# A nanobody against a helical face of a DUF4404 protein

The surface this nanobody covered was largely helical and rich in glutamate and aspartate, with a loop and some nonpolar side chains at one end and a histidine, a tyrosine and a lysine at the other. It belonged to a DUF4404 family protein from Oceanospirillaceae. All structures were computed, and each gain, loss or preservation of binding was a computational prediction rather than a measurement.

Target sequence: MPKQTLKNALSELKESIESDDLKDTTQVEDLAERIEHQLEYKDVSDWDEDLITELEQQVIEFEEQHPMISGALKSIVNALQSIGV

Starting nanobody: QVQLQESGGGLVQAGGSLRLSCKASGITVSSYAMTWYRQAPGKERELVALIYKLGQTETVDSVKGRFTISRDNVQNTVYLEMNNLKPEDTAVYYCNAERRMRGEDYWGQGTQVTVSS

Predicted complex (target, then binder):
């Protein structure tokens, strides 16, 4: 199920944030919360069109120093693409 | 200790306006997704409006153009400005603070809004 794959990727992100002990994950948390809200309350046709672009910027931000967070973000991008975002 | 205290509810005639306030203590509202929910008797609680950490807002279609969520980071308070109120807006309104990626979820006790026809 594509939506379940997205939920699993969001859980992976949560675990990565908790284990990395980073203090500044505000932008990533904001994106994740927007995605979770859209999963719960919106049809896919109404989801924000800029989600993948914003996520890809965060992948770049974290990939050198925080590969677990970057990896979880890539999983979310892949899940969104498979849904058709 | 985290507390969310709603205020500003009451009885108002249809077409009228109210502004609800949610004063937070123990947290900083700009670090949370802040949501107004409402629950009418015999119905499930429903999302009304939401402001994310970075300031983007959402409102449900039934209140779009009539209700506005906003945030004052100095007063540590979130507002719901309600205009052109209708009897179907009658409900208990709840403030919620959530940080899902950190497992945090806080609720206020609610404030009654009653719109008479």
């Amino acid at each position: 199920m594509p939506k379940q794959t997205l939920k699993n990727a969001l859980s992976e992100l949560k675990e990565s944030i908790e284990s990395d002990d980073l203090k500044d994950t505000t932008q990533v948390e904001d994106l994740a919360e927007r995605i979770e809200h859209q999963l719960e309350y919106k049809d896919v046709s109404d989801w924000d069109e800029d989600l993948i672009t914003e996520l890809e910027q965060q992948v770049i931000e974290f990939e050198e120093q925080h590969p677990m967070i970057s990896g979880a973000l890539k999983s979310i991008v892949n899940a969104l693409q498979s849904i058709g975002v | 200790q985290v507390q969310l205290q709603e205020s500003g509810g009451g009885l108002v005639q249809a077409g009228g306006s109210l502004r609800l306030s949610c004063k937070a203590s123990g947290i900083t509202v700009s670090s949370y997704a802040m949501t107004w929910y409402r629950q009418a008797p015999g119905k499930e609680r429903e999302l009304v409006a939401l402001i994310y950490k970075l300031g983007q807002t959402e409102t449900v279609d039934s209140v779009k153009g009539r209700f506005t969520i906003s945030r004052d980071n100095v007063q540590n308070t979130v507002y719901l400005e309600m205009n052109n109120l209708k009897p179907e807006d009658t409900a208990v309104y709840y403030c919620n603070a959530e940080r899902r990626m950190r497992g945090e979820d806080y609720w206020g006790q609610g404030t009654q809004v009653t719109v008479s026809s």

Numbering ran sequentially along each chain, without an antibody scheme. Every substitution was in the binder, and each mutant was built on and compared with the reference, the best design up to that point.

## The CDR3 tip and the surrounding helices

R100E/R102W replaced two CDR3 arginines. R100 had formed salt bridges with target E36 and E40, while R102 had paired with E29, rested on I17 and hydrogen-bonded to T25 and the L22 backbone. The calculation strongly disfavored this mutant, and no reliable complex emerged. Losing both positive charges while adding a negative one probably suited this acidic face poorly.

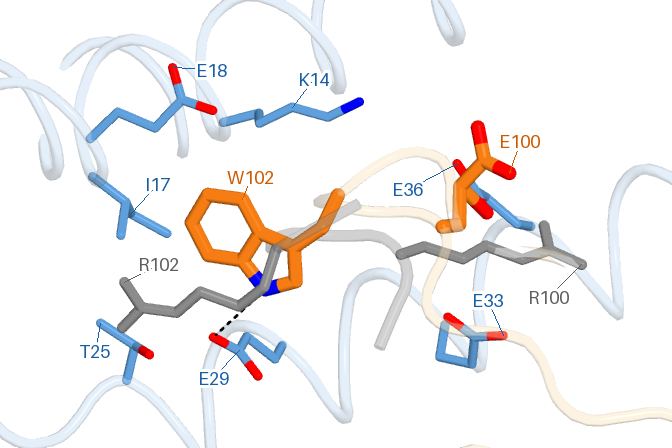
R100E/R102W near target E29, E33 and E36, with old side chains gray, new ones orange and target residues blue. Throughout, dashed lines are the polar contacts of just the one model drawn; a bond that most other predictions lack is treated as absent in the text.

In L54N/M101F/G103P, the original L54 had lain against target Q27 and D30, M101 had nestled among L13, K14, I17, E29 and A32, and G103 had grazed K14. Binding was predicted to be much worse, with no dependable pose. A rigid ring may have fitted less well than flexible methionine, and proline may have strained the loop.

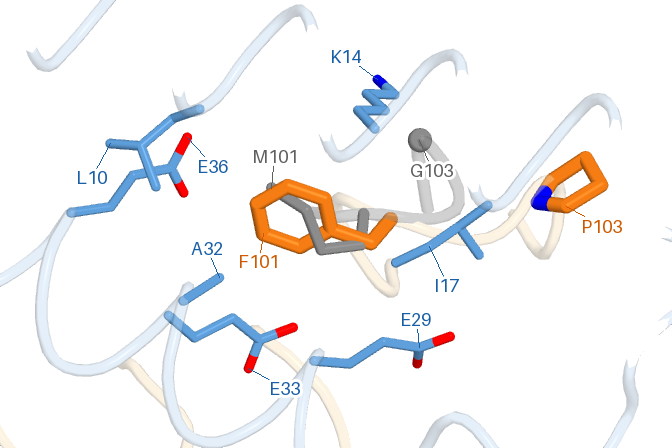
M101F and G103P near target K14, I17 and A32.

L54D/R99W/R100V changed the same leucine, the arginine bridging target E36 and E40, and R99, which only brushed E29 and E33. It was expected to be a far weaker binder and could not be placed with confidence. Two positive charges were gone, and the aspartate would plausibly have been repelled by target D30.

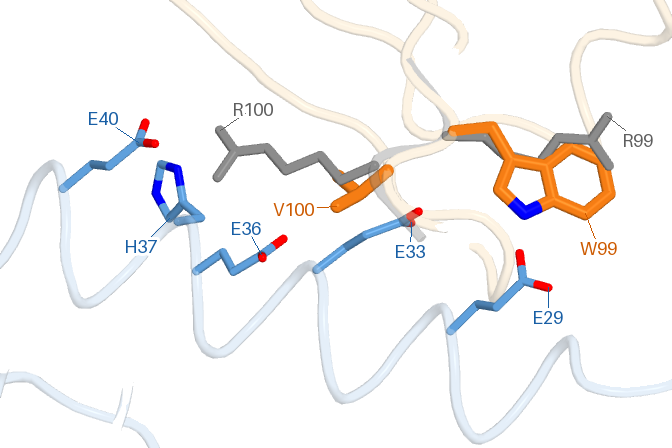
R99W and R100V, laid onto the reference pose, near target E29, E33, E36 and E40.

L54W/M101W/R102Q altered the binder's contact with target Q27 and D30 and both residues touching I17. The combination was predicted to impair binding severely, leaving the pose unresolved. Tryptophan may have been too large for the methionine's niche, and glutamine could not form a salt bridge to E29.

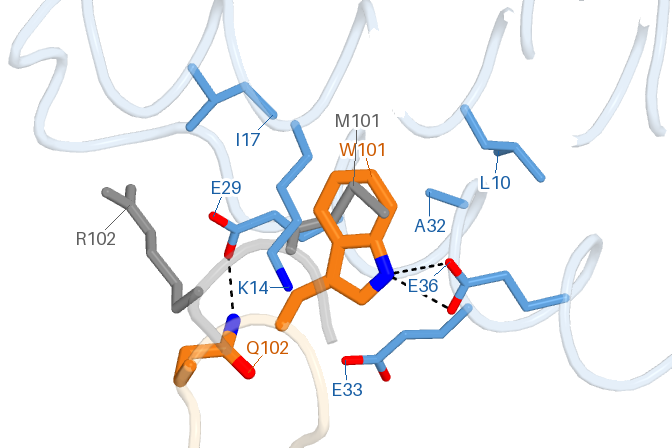
M101W and R102Q near target K14, I17, E29 and A32.

With L54E/Q56Y/R100K, the positions involved were the leucine on target D30, the glutamine hydrogen-bonded to R34 and the arginine reaching E36 and E40. Predicted binding was far weaker, and the complex was uncertain. Lysine kept the charge but may have spanned two carboxylates less well than arginine; a new acid beside D30 was an equally plausible cause.

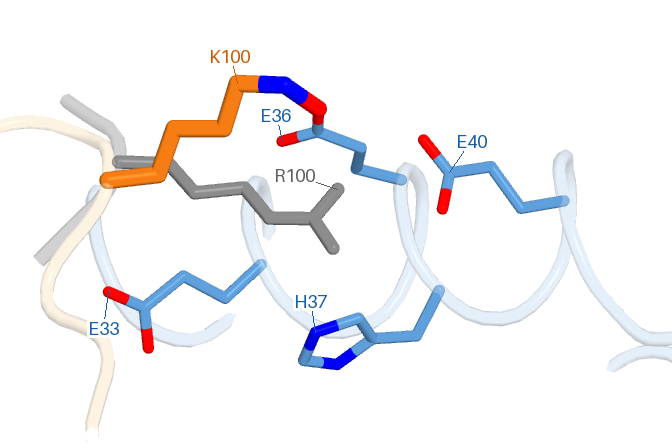
R100K near target E33, E36, H37 and E40.

## CDR2 along the acidic helix

L50Y/L54D/R99T replaced leucines resting on target H37 and on Q27 and D30, plus the arginine skimming E29 and E33. This was strongly disfavored by the calculation, which found no convincing arrangement. Crowding at H37 or repulsion from D30 could have been responsible.

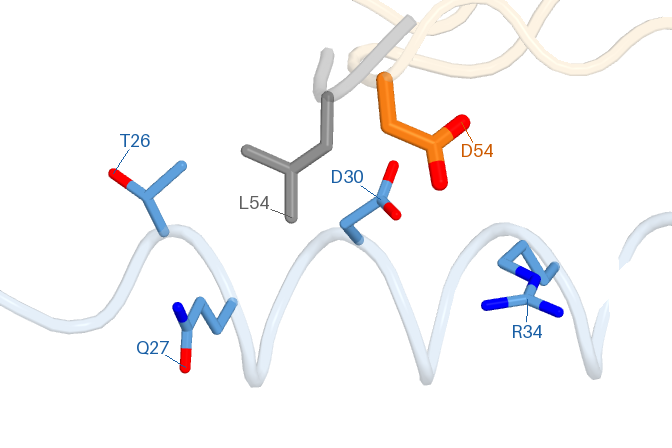
L54D near target T26, Q27, D30 and R34.

Before Y52N/G103W, the tyrosine had leaned on target R34 and H37, and the glycine had just reached K14. The pair was predicted to weaken binding greatly, and no trustworthy pose resulted. Asparagine may have covered too little of the helix, or tryptophan may have overloaded the CDR3 turn.

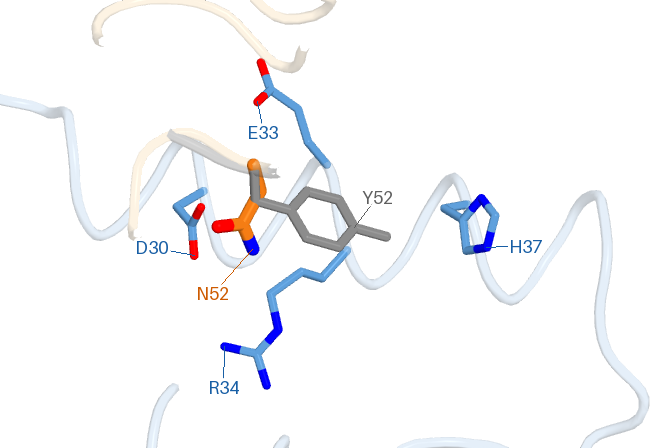
Y52N, laid onto the reference pose, near target D30, E33, R34 and H37.

K53R/R100N/G103L involved the lysine that touched target T26 and paired with E29 and E33, the arginine bridging E36 and E40, and the glycine by K14. The mutant was predicted to bind worse. Binder R53 kept both salt bridges and L103 settled against K14, but N100 managed only a hydrogen bond to E36. The lost charge pairs at position 100 seemed the likeliest cost.

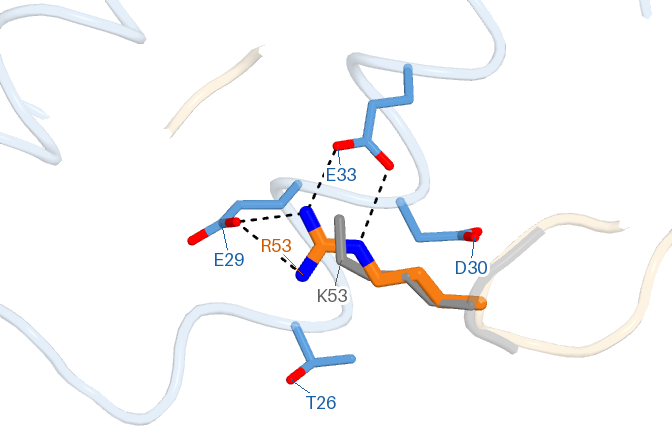
K53R near target T26, E29, D30 and E33.

A33Y/Y52P changed a CDR1 alanine at the fringe of target E33 and the tyrosine on R34 and H37. A much weaker binder was expected. Although binder Y33 now rested on E33, P52 scarcely reached D30, and the links from binder K53 to E33 and Q56 to R34 disappeared. Proline probably both uncovered the helix and distorted CDR2.

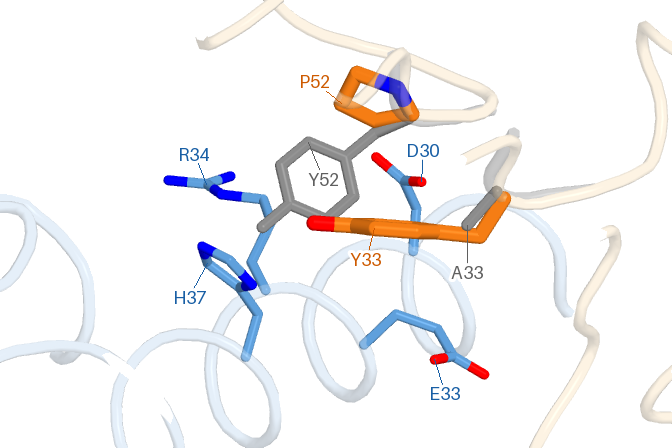
A33Y and Y52P near target D30, E33, R34 and H37.

## The H37 patch and the K14 edge

Y52E/E58D/G103D put acids in place of the tyrosine on target R34 and H37, the glutamate touching H37 and paired with K42, and the glycine near K14. It was predicted to improve binding and became the reference. Binder D103 formed a salt bridge with K14, D58 kept the K42 pairing and hydrogen-bonded to H37, and Q56 reached D48. These gains apparently outweighed placing E52 near target D30 and E33 and D103 near E18, and losing the bonds from binder K53 to D30 and E33.

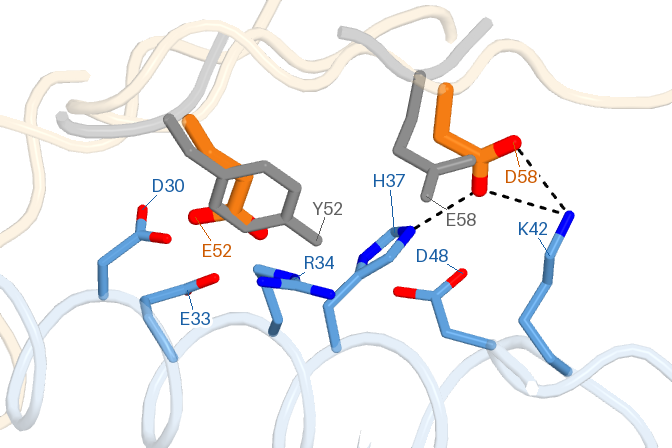
Y52E and E58D near target D30, E33, R34, H37 and K42.

L50H/M101L/D103G altered the leucine on target H37, the methionine in the niche by I17 and the aspartate newly paired with K14. The calculation disfavored it heavily and gave no secure pose. Beyond the missing charge pair, branched leucine may have fitted the niche poorly, or histidine may have disturbed the H37 contact.

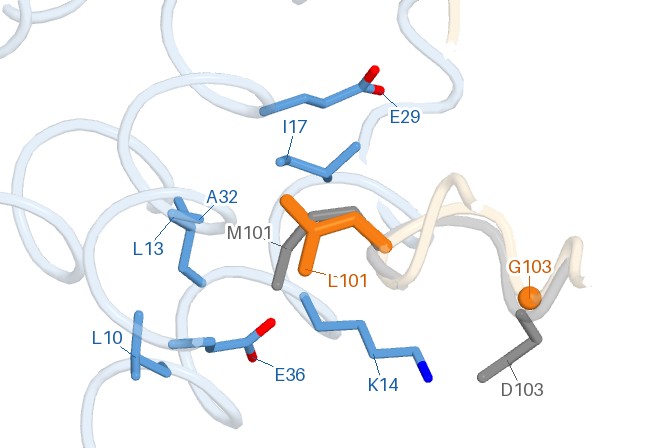
M101L and D103G near target L13, K14, I17 and A32.

D58N/E104L removed two acids: D58 had engaged target H37 and K42, whereas E104 had no lasting contact. The mutant was expected to be a stronger binder and took over as the reference. N58 hydrogen-bonded to Y41 and K42 and lay against Y41, while L104 stayed clear of the target. Binder E52 gained a hydrogen bond to H37, and K53 and R99 formed salt bridges with E33 and E29, respectively. Carrying less negative charge toward an acidic target may have helped.

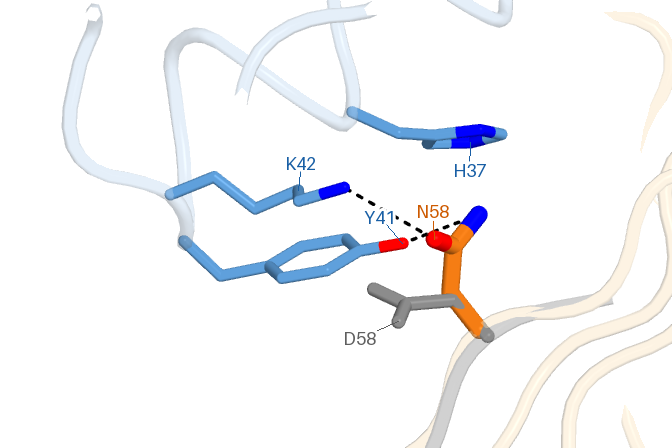
D58N near target H37, Y41 and K42.

E52R/R99L replaced that glutamate, which also touched target R34, and the arginine now paired with E29. Binding was predicted to be greatly impaired, with no credible complex. Arginine at 52 could have been repelled by R34, and leucine could not preserve the E29 salt bridge.

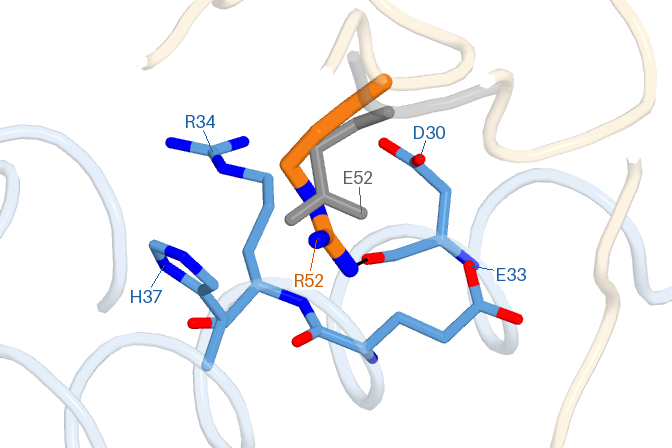
E52R near target D30, E33, R34 and H37.

E52F/Q56K changed the glutamate on target R34 and H37 and the glutamine hydrogen-bonded to R34 and D48. Predicted binding was essentially unchanged, so the reference stood. F52 spread across E33, R34 and H37, while K56 paired with D48 but sat close to the positive R34. Better packing and new repulsion may have cancelled.

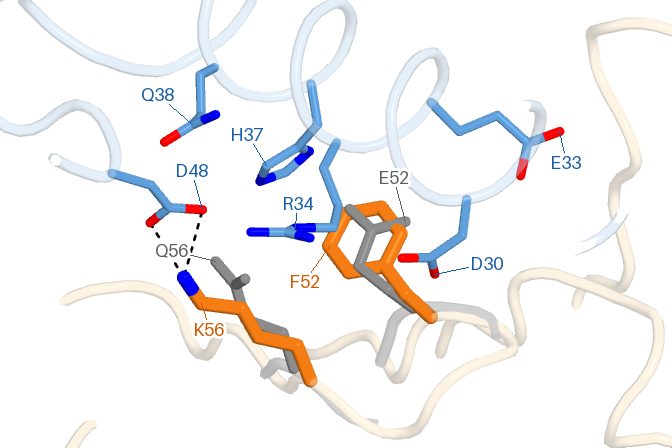
E52F and Q56K near target R34, H37 and D48.

## Position 53 and the E29–E33 stretch

In L50Y/K53E/R100F, the old leucine had touched target H37 and Y41, the lysine had paired with E29 and E33, and the arginine with E36 and E40. The mutant was predicted to bind far worse and had no well-defined pose. Stripping both cations and pointing a glutamate at the acidic helix offered a likely explanation.

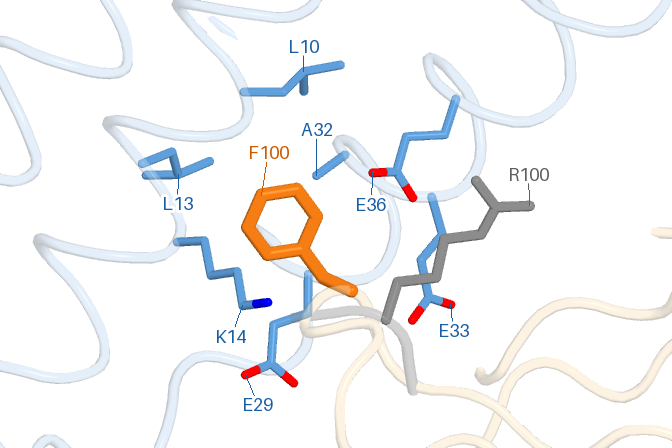
R100F near target A32, E33 and E36.

K53P/L54I replaced that lysine and its neighbor, which rested on target Q27 and D30 and bonded to D30 through its backbone. The substitutions were predicted to weaken binding sharply. P53 merely touched D30, and I54 shifted to R34 without the backbone bond. Proline and a β-branched residue may have reshaped the turn, besides forfeiting the salt bridges.

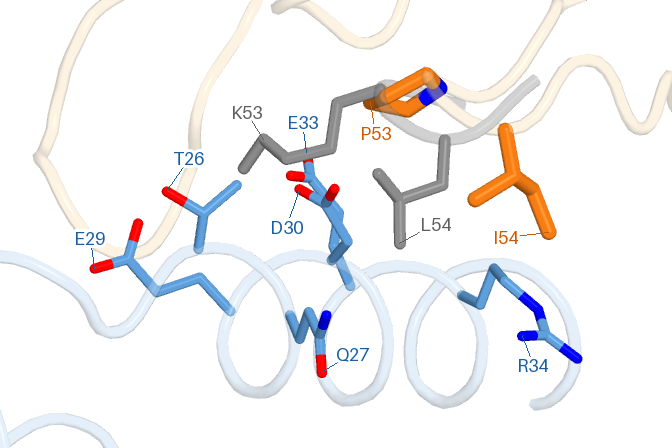
K53P and L54I near target Q27, E29, D30, E33 and R34.

L50S/K53P/N58S took away the leucine on target H37 and Y41, the lysine bridging E29 and E33, and the asparagine bonded to Y41 and K42. The calculation strongly disfavored the result. Neither serine held a stable contact, P53 only lay against D30, and binder E52, L54 and Q56 lost hydrogen bonds. The serines were probably too short, and proline could donate no hydrogen bond.

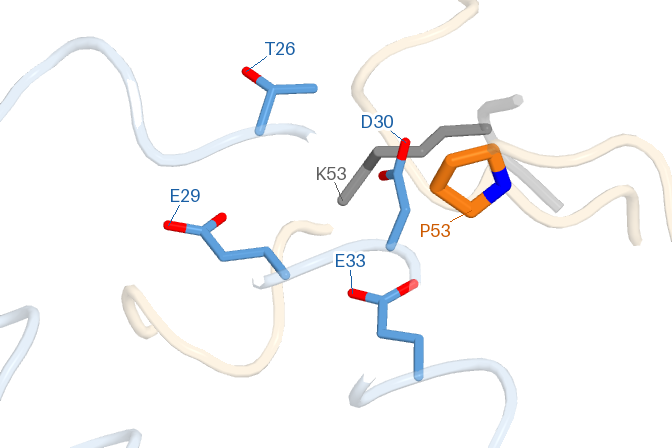
K53P near target T26, E29, D30 and E33.

E52Y/K53R/N58E acted on the glutamate at target R34 and H37, the lysine at E29 and E33, and the asparagine at Y41 and K42. This mutant was expected to be a weaker binder. Y52 covered E33, R34 and H37, and R53 bonded to T26, E29 and D30 but no longer E33. Binder E58 paired with K42 yet left Y41 and approached the acidic D48, which may have tipped the balance.

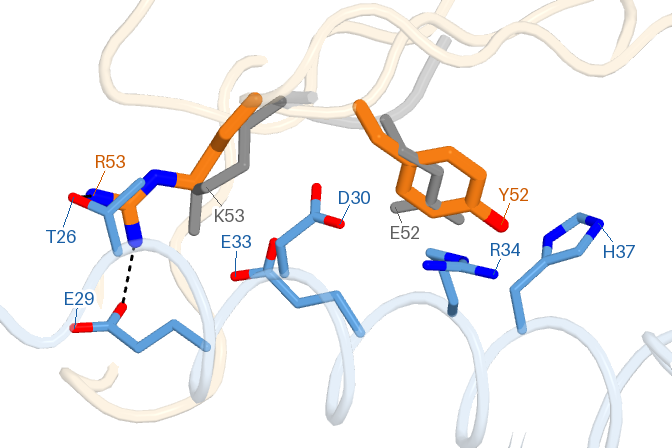
E52Y and K53R near target T26, E29, D30, E33, R34 and H37.

A33L/E52F/K53Q changed the alanine skirting target E33 and H37, the glutamate on R34 and H37 near D30, and the lysine paired with E29 and E33. It was predicted to strengthen binding and became the reference. F52 covered E33, R34 and H37, Q53 touched T26 and hydrogen-bonded to E33 and, through the backbone, to D30, and L33 only grazed E33. Relieving repulsion at D30 while keeping polar bonds probably helped, although no substitution was tested alone.

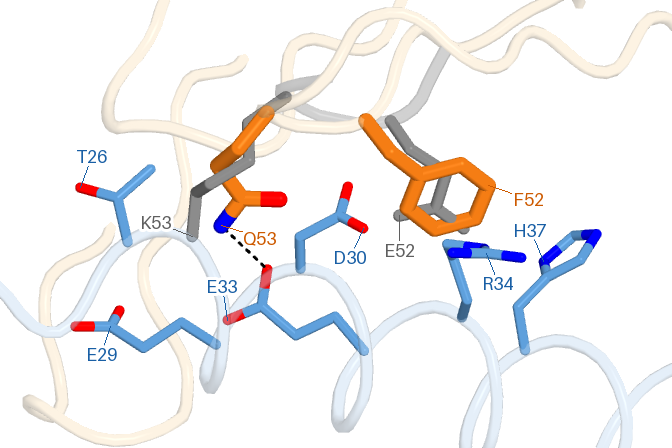
E52F and K53Q near target T26, D30, E33, R34 and H37.

## What this surface asks of a binder

That mutant was the best overall, carrying A33L/Y52F/K53Q/E58N/G103D/E104L relative to the start. It had a confidently modelled interface and was predicted to bind far better than the starting nanobody.

Final nanobody: QVQLQESGGGLVQAGGSLRLSCKASGITVSSYLMTWYRQAPGKERELVALIFQLGQTNTVDSVKGRFTISRDNVQNTVYLEMNNLKPEDTAVYYCNAERRMRDLDYWGQGTQVTVSS

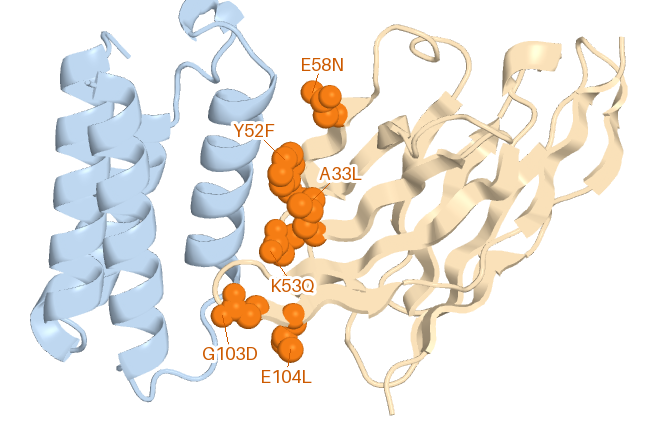
The final complex, with the target pale blue, the binder pale orange and side chains differing from the start as orange spheres.

The predictions favored a CDR3 with arginines at 99, 100 and 102 facing target E29, E36 and E40, a flexible methionine at 101 between K14, I17 and A32, and an aspartate at 103 beside K14. In CDR2 they favored leucines at 50 and 54 against H37 and Q27/D30, phenylalanine at 52 across E33, R34 and H37, and glutamines at 53 and 56 as hydrogen-bonding partners. Neutral residues at 58 and 104 accompanied a predicted gain, though neither held a steady contact in the final model.

The calculations disfavored mutants that removed the CDR3 arginines, replaced M101, L50 or L54, put proline at 52 or 53, or placed acids at 53, 54 or 100. Because substitutions always came in groups, these preferences were inferred from combinations, and all remained predictions.